Replacements in a minibinder against ribosomal protein bS20

The target is the bacterial small ribosomal subunit protein bS20.

Target sequence: MANYKSAKKRIKVADRNRVQNSLVKSRARTAMKKVVRALGDNSTDLESLTKLAVSELDKAQAKGVLHKNAVARHKSRLMKKVNATAQA

Starting binder sequence: PPPPPPPPEELESAFEALLEELEEAEEEEPDNPFDLAMDIIEDAIDIIIKFRKKYGPEAAKEISEEAYYIVDKILALIDNQ

Computed backbone of the complex, before any changes:
Amino acid sequence: MANYKSAKKRIKVADRNRVQNSLVKSRARTAMKKVVRALGDNSTDLESLTKLAVSELDKAQAKGVLHKNAVARHKSRLMKKVNATAQA
Amino acid sequence: PPPPPPPPEELESAFEALLEELEEAEEEEPDNPFDLAMDIIEDAIDIIIKFRKKYGPEAAKEISEEAYYIVDKILALIDNQ
Repeated sequence: MANYKSAKKRIKVADRNRVQNSLVKSRARTAMKKVVRALGDNSTDLESLTKLAVSELDKAQAKGVLHKNAVARHKSRLMKKVNATAQA
Repeated sequence: PPPPPPPPEELESAFEALLEELEEAEEEEPDNPFDLAMDIIEDAIDIIIKFRKKYGPEAAKEISEEAYYIVDKILALIDNQ
């Protein structure tokens, strides 16, 4: 019977962290999908949406959802593609 | 003459190759499915840029609507693992 209150608290904290990481993933995916749409629409918002996507990737790194090397790779790939579109 | 619309078969073939990449990654059980999801979205961006260069910006609008739908379906499959 000892530690029942402590165990209950640990379960609640773990569940809250799982939900927060899901939100971080959803925000990053949504930001990346908005870049996809902006590229198709030839939108003047492309630069601002790209900066938003980079910010969401940085948040995913801060939350431990993505390793820093993965985030650097994704940011580099995204910026290269966007810069190539702007030159075209 | 006006720019031709992109052939649907070419677009479908490009995204079928993307789905094949996903299936191969799933067989190996990726260490981080979210990292894979980001790679898939980036590959879809490459497809849109390729079609924009080949068929013009108006064609890219039509392609981006289909790409958005397909990317959303692929991400749902990854999340269900």

Every structure and every effect on binding described here comes from computation, not from experiment.

Trial 1 applies D35S/E42Q/K61F to the starting design, and the binder is predicted to bind far less readily. Originally, D35 and E42 in binder helix 2 form salt bridges with target R73 and R77, respectively, and both hydrogen-bond to target H74. Binder K61, in helix 3, shares a backbone hydrogen bond with target G40. The variant cannot be placed reliably. Removing acids from a basic patch is a plausible cause, though K61F may contribute.

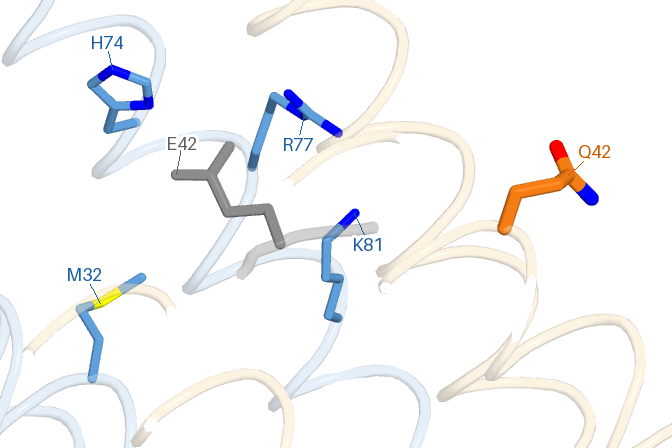
E42Q overlaid on the earlier pose near target M32, H74, R77 and K81, with the old side chain gray, the new one orange and target residues blue. Each close-up shows one of several predicted models, with close polar atoms joined by dashes; some don't hold up in repeat predictions, and the text doesn't count them.

Trial 2 makes E29P/V71I/L75F, and predicted affinity increases. In binder helix 3, I71 keeps valine's contact with target K33 and adds V36, while F75 stays against target R29 and trades K33 for K25. Binder loop position 29 has no lasting contact either way. The larger hydrophobic side chains may fill the interface better, although no single replacement can be credited. This variant becomes the running best.

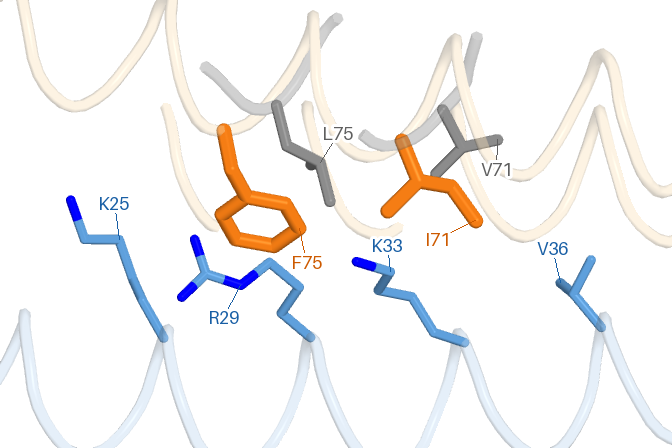
L75F and V71I with target K25, R29, K33 and V36.

Owing to F34H/D35R in trial 3, the modelled complex weakens greatly. In the running best, F34 of binder helix 2 lies against target K25, A28, V65 and L66, and binder D35 pairs with target R73. No trustworthy arrangement emerges for the variant. Histidine brings polarity to a largely nonpolar patch, and arginine probably repels target R73.

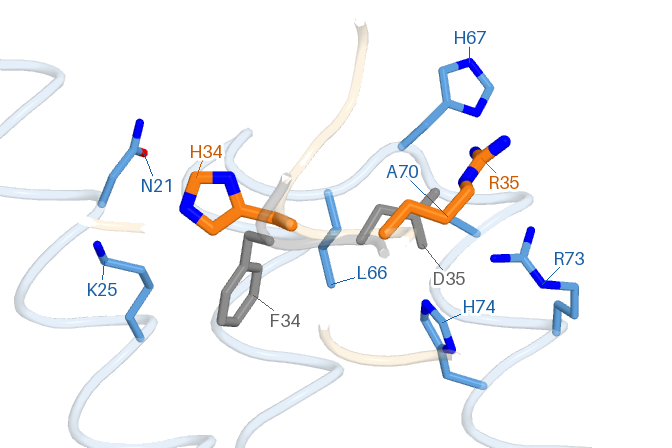
F34H and D35R overlaid on the earlier pose near target K25, L66, R73 and H74.

Predicted binding after I49K/S64L/F75W, in trial 4, is far worse than that of the running best. Beforehand, binder I49 rests on target L39 and K81, binder S64 grazes target V36 and G40, and binder F75 meets target K25 and R29. The new contacts are uncertain. Lysine may be repelled by target K81, and the bulkier leucine and tryptophan may not fit.

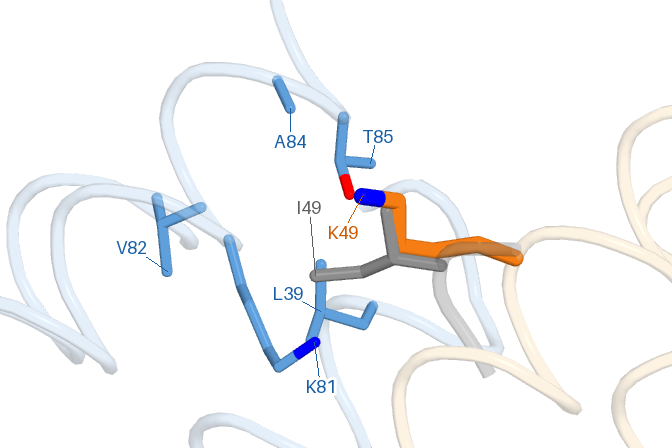
I49K with target L39, K81, V82, A84 and T85.

Carrying I45G/Y68P in trial 5, the binder is expected to bind about as before. Binder I45 sits against target V36, L39 and K81, which glycine only skims. Proline gives up binder Y68's contacts with target K33, V36 and R37. The binder shifts, bringing its D46 into a salt bridge with target R77 and its I49 onto target A84. This may offset the losses, even though both new residues usually destabilize helices. Neither is kept.

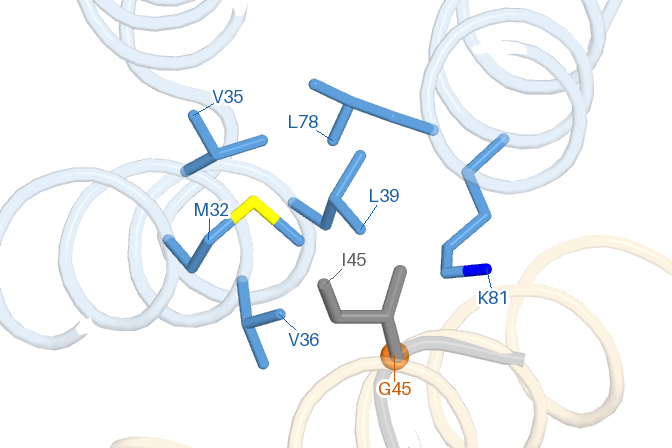
I45G with target M32, V36, L39 and K81.

As a result of F34A/D79Y in trial 6, computed affinity falls sharply. Binder F34 covers the patch around target V65 and L66, whereas binder D79, late in helix 3, hardly reaches target K25. The variant has no dependable placement. Alanine is probably too small for the patch, but an effect of the tyrosine cannot be excluded.

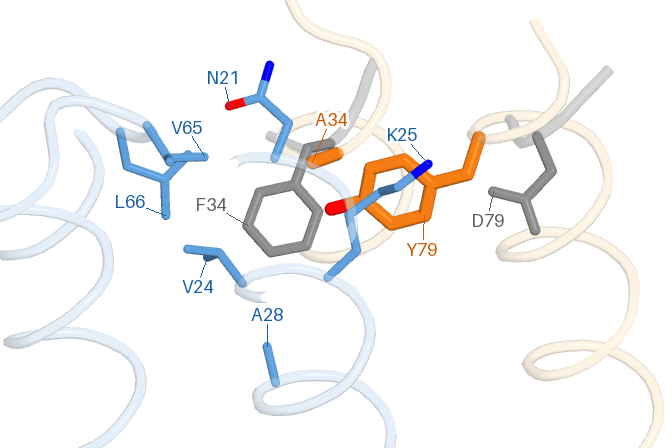
F34A and D79Y overlaid on the earlier pose near target K25, A28, V65 and L66.

Trial 7 introduces E27K/F34M, and the modelled complex strengthens. Binder M34 keeps the contacts with target V65 and L66 but lets go of K25 and A28. Position 27, in binder helix 1, has no persistent contact before or after. The contacts do not explain the gain, though flexible methionine may settle more comfortably on the nonpolar patch. Both replacements are carried forward.

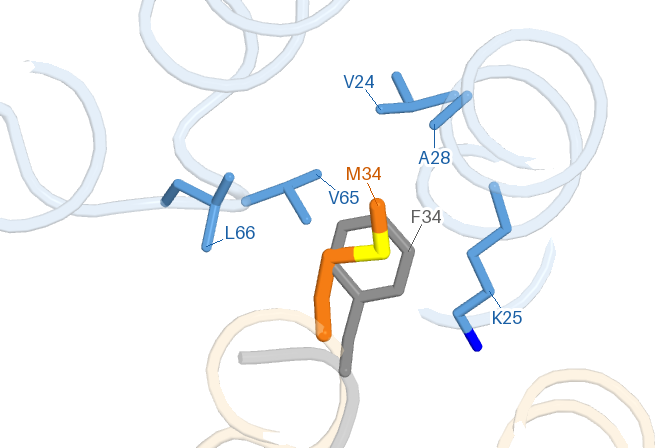
F34M with target K25, A28, V65 and L66.

In trial 8, binding after I45R/I78L is predicted to be much poorer than that of the running best. Binder I45 contacts target V36, L39 and K81, and binder I78 leans on target K25. Where the variant sits is unclear. Since glycine is tolerated at binder position 45, a bulky positive group among nonpolar residues and a lysine seems a likelier problem than the loss of isoleucine.

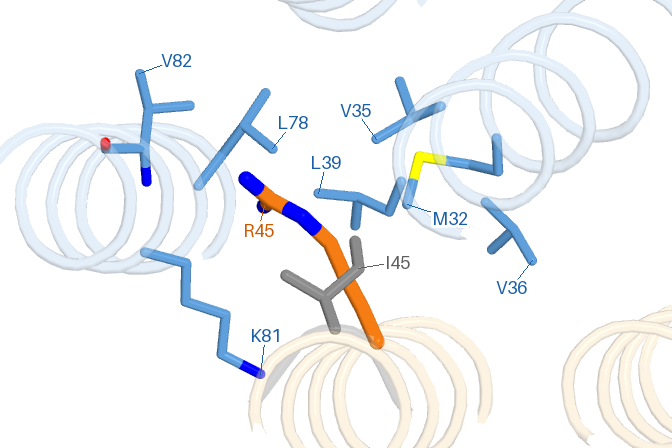
I45R with target V36, L39, L78 and K81.

With D35E/M38K in trial 9, the binder is predicted to engage the target far less readily. In the running best, binder D35 hydrogen-bonds to target H74, and binder M38 nestles among target M32, L57 and H74. The variant yields no reliable contacts. Burying lysine's charge is probably costly, and the longer glutamate may also disturb the hydrogen bond.

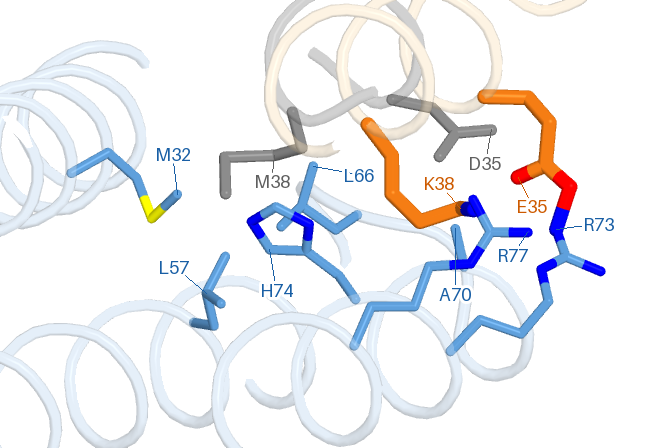
M38K and D35E with target M32, L57, R73 and H74.

Trial 10 makes M38N/E42S, and predicted affinity drops steeply. Binder M38 again leaves its site by target M32 and L57, this time along with binder E42, the partner of target H74 and R77. No convincing binding arrangement results. Short, neutral polar residues presumably supply neither the hydrophobic packing nor the salt bridge.

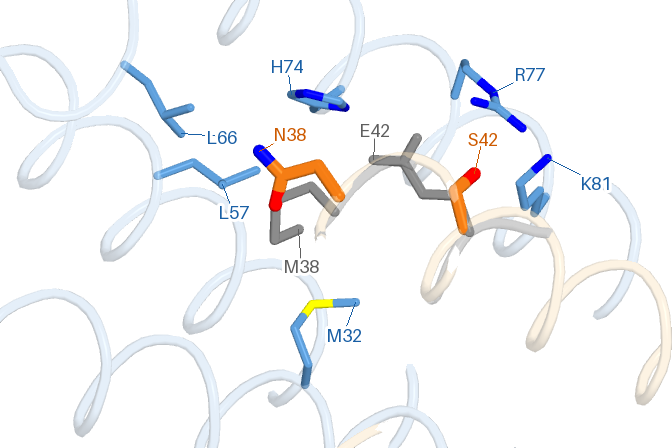
M38N and E42S overlaid on the earlier pose near target M32, L57, H74 and R77.

Under I78A/D79I/Q81N in trial 11, the modelled complex stays about as strong as before. Binder D79 has no stable contact, while I79 lies along target S22, K25 and S26. Binder A78 exchanges packing against target K25 for a backbone hydrogen bond, and the binder's last residue brushes target K25 instead of R18. Gains and losses may cancel, and the running best is unchanged.

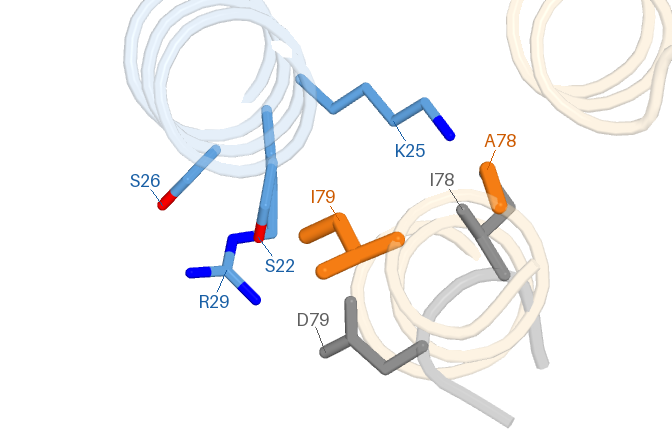
D79I and I78A with target S22, K25, S26 and R29.

Computed binding after N32D/D46S, in trial 12, is on par with that of the running best. Binder loop residue 32 loses its hydrogen bond to the backbone of target V65. Binder S46 still touches target K81, with a hydrogen bond in place of the salt bridge. Neither original bond appears essential, and the replacements are not kept.

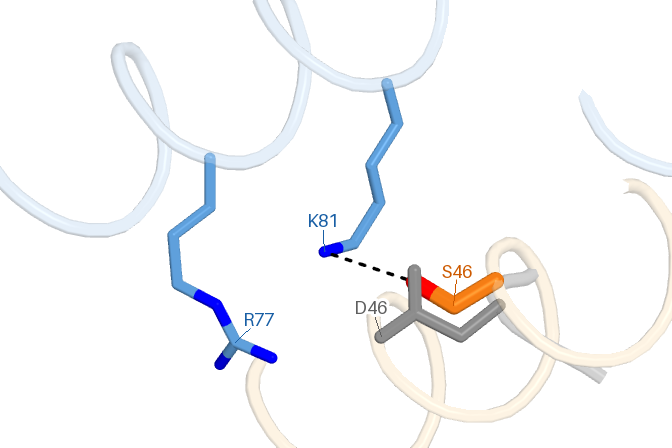
D46S with target R77 and K81.

Bearing I45D/I48Y in trial 13, the binder is expected to bind much less readily. Both binder isoleucines face target V36 and L39, with I48 making only light contact. The variant's position cannot be established. Aspartate, like arginine earlier, may put charge where this nonpolar surface cannot accommodate it, and tyrosine may add crowding.

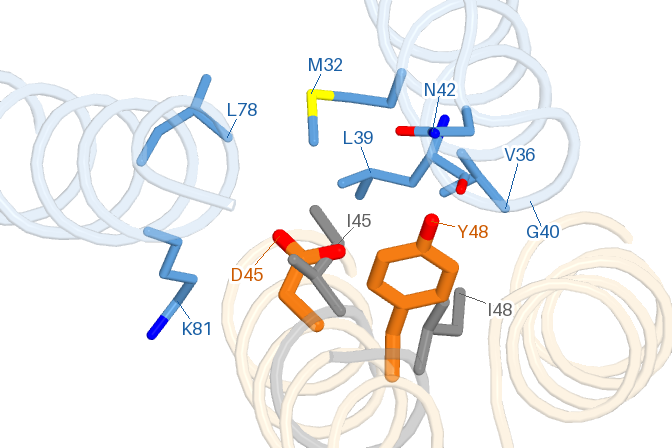
I45D and I48Y overlaid on the earlier pose near target V36, L39, G40 and K81.

As a result of I41T/D79I in trial 14, predicted affinity rises. Binder T41, in helix 2, touches target M32 as isoleucine does. Binder I79 replaces an unengaged aspartate, packing against target S22, K25 and S26 and making a backbone hydrogen bond with S22. Binder E65 also gains a salt bridge to target R37. The added contacts probably help, but D79I brings no net gain in trial 11, so the accompanying replacements seem to matter. This variant becomes the running best.

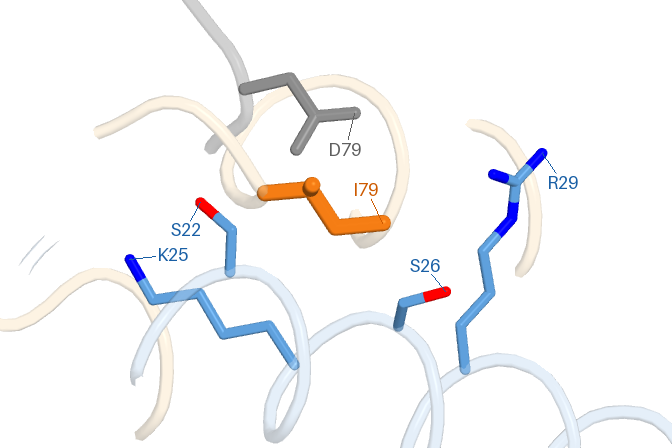
D79I with target S22, K25, S26 and R29.

Owing to P33L/Y68L in trial 15, the modelled complex weakens. Binder position 33 makes no consistent contact in either form. Binder L68 keeps tyrosine's contact with target K33 but moves from R37 to V36. Salt bridges from binder E65 to target R37 and from binder D72 to target R29 disappear, which may explain the decline.

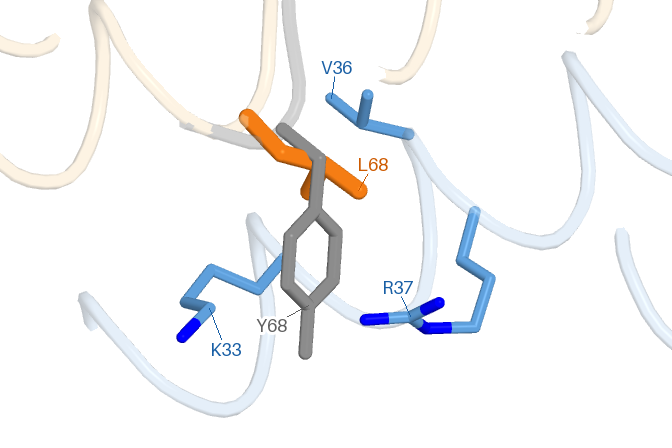
Y68L with target K33, V36 and R37.

In trial 16, predicted binding after D31P/S64A is worse than that of the running best. Binder loop position 31 remains without a steady partner, and binder A64, like serine, only grazes target V36 and G40. These contacts explain little. Elsewhere, binder K61 loses a salt bridge to target D41 and binder Q81 a backbone hydrogen bond to target K25, perhaps reflecting a subtle change in fit.

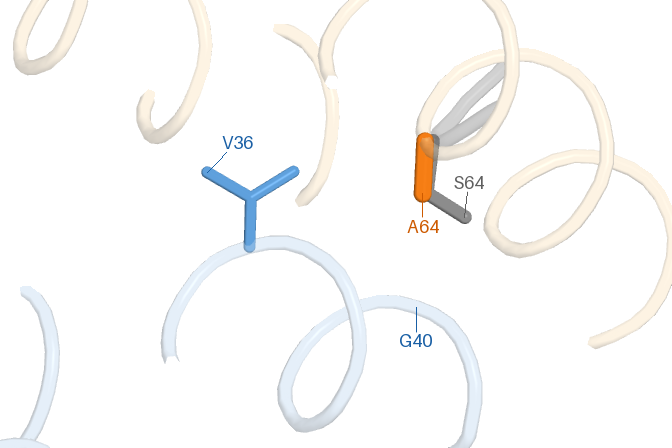
S64A with target V36 and G40.

Given D39E/D46E in trial 17, the binder is predicted to bind much as before. Binder E39 retains the salt bridge to target R73 but not the one to R77, and binder E46 touches target K81 without the former charge pairing. New packing, including binder I49 against target L39, may compensate. The longer acids are not carried forward.

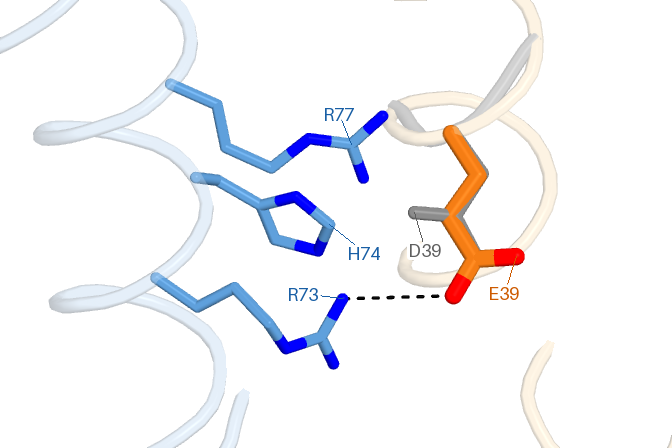
D39E with target R73, H74 and R77.

Trial 18 makes E42D/Y68M, and computed affinity decreases. Binder D42 keeps its bonds to target H74 and R77 and adds a salt bridge to K81, but no longer packs against H74 or K81. Binder M68 contacts target V36 and R37 instead of K33 and R37. As in trial 15, the salt bridges from binder E65 to target R37 and from binder D72 to target R29 vanish, suggesting a shared cause.

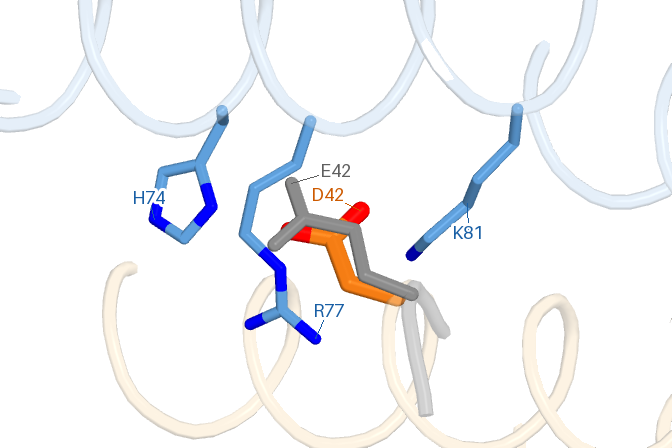
E42D with target H74, R77 and K81.

The best design overall comes from trial 14. It carries E27K/E29P/F34M/I41T/V71I/L75F/D79I and is predicted to bind far better than the starting design.

Final binder sequence: PPPPPPPPEELESAFEALLEELEEAEKEPPDNPMDLAMDITEDAIDIIIKFRKKYGPEAAKEISEEAYYIIDKIFALIINQ

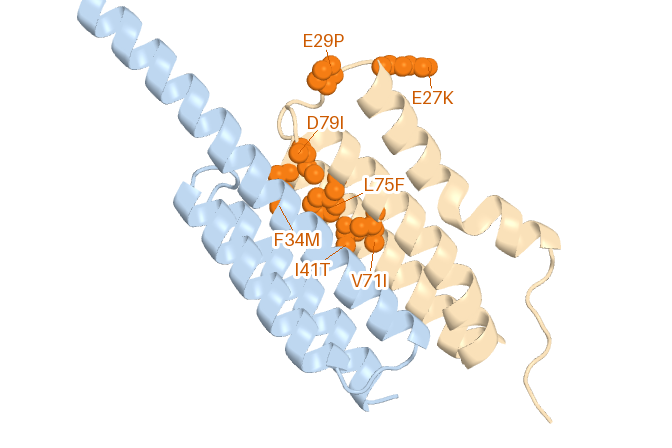
The final complex, with the target pale blue, the binder pale orange and side chains that differ from the start as orange spheres.

The predictions favor a binder whose helix 2 combines acids with hydrophobic side chains, although replacements always come in groups, so each position's role is inferred. Binder D35, D39, E42, D43 and D46 face target R73, H74, R77 and K81. Aspartate at 35 and glutamate at 42 look the most worth keeping, while 39 accepts glutamate and 46 accepts serine or glutamate. Methionine suits binder position 34, against target V65 and L66, and position 38, against target M32 and L57. Isoleucine suits binder positions 45, 48 and 49, along target V36, L39 and K81.

On binder helix 3, the predictions favor hydrophobic I71, F75 and I79, which extend the packing from target V36 to S22, with binder E65 and D72 pairing with target R37, R29 and K33. Tyrosine is the safest choice at binder position 68, though a shifted pose manages without it. The changes to avoid are those found in the largest predicted losses, chiefly removing the acids at binder positions 35 and 42, putting small or polar residues at 34 and 38, and introducing charge at 38, 45 or 49.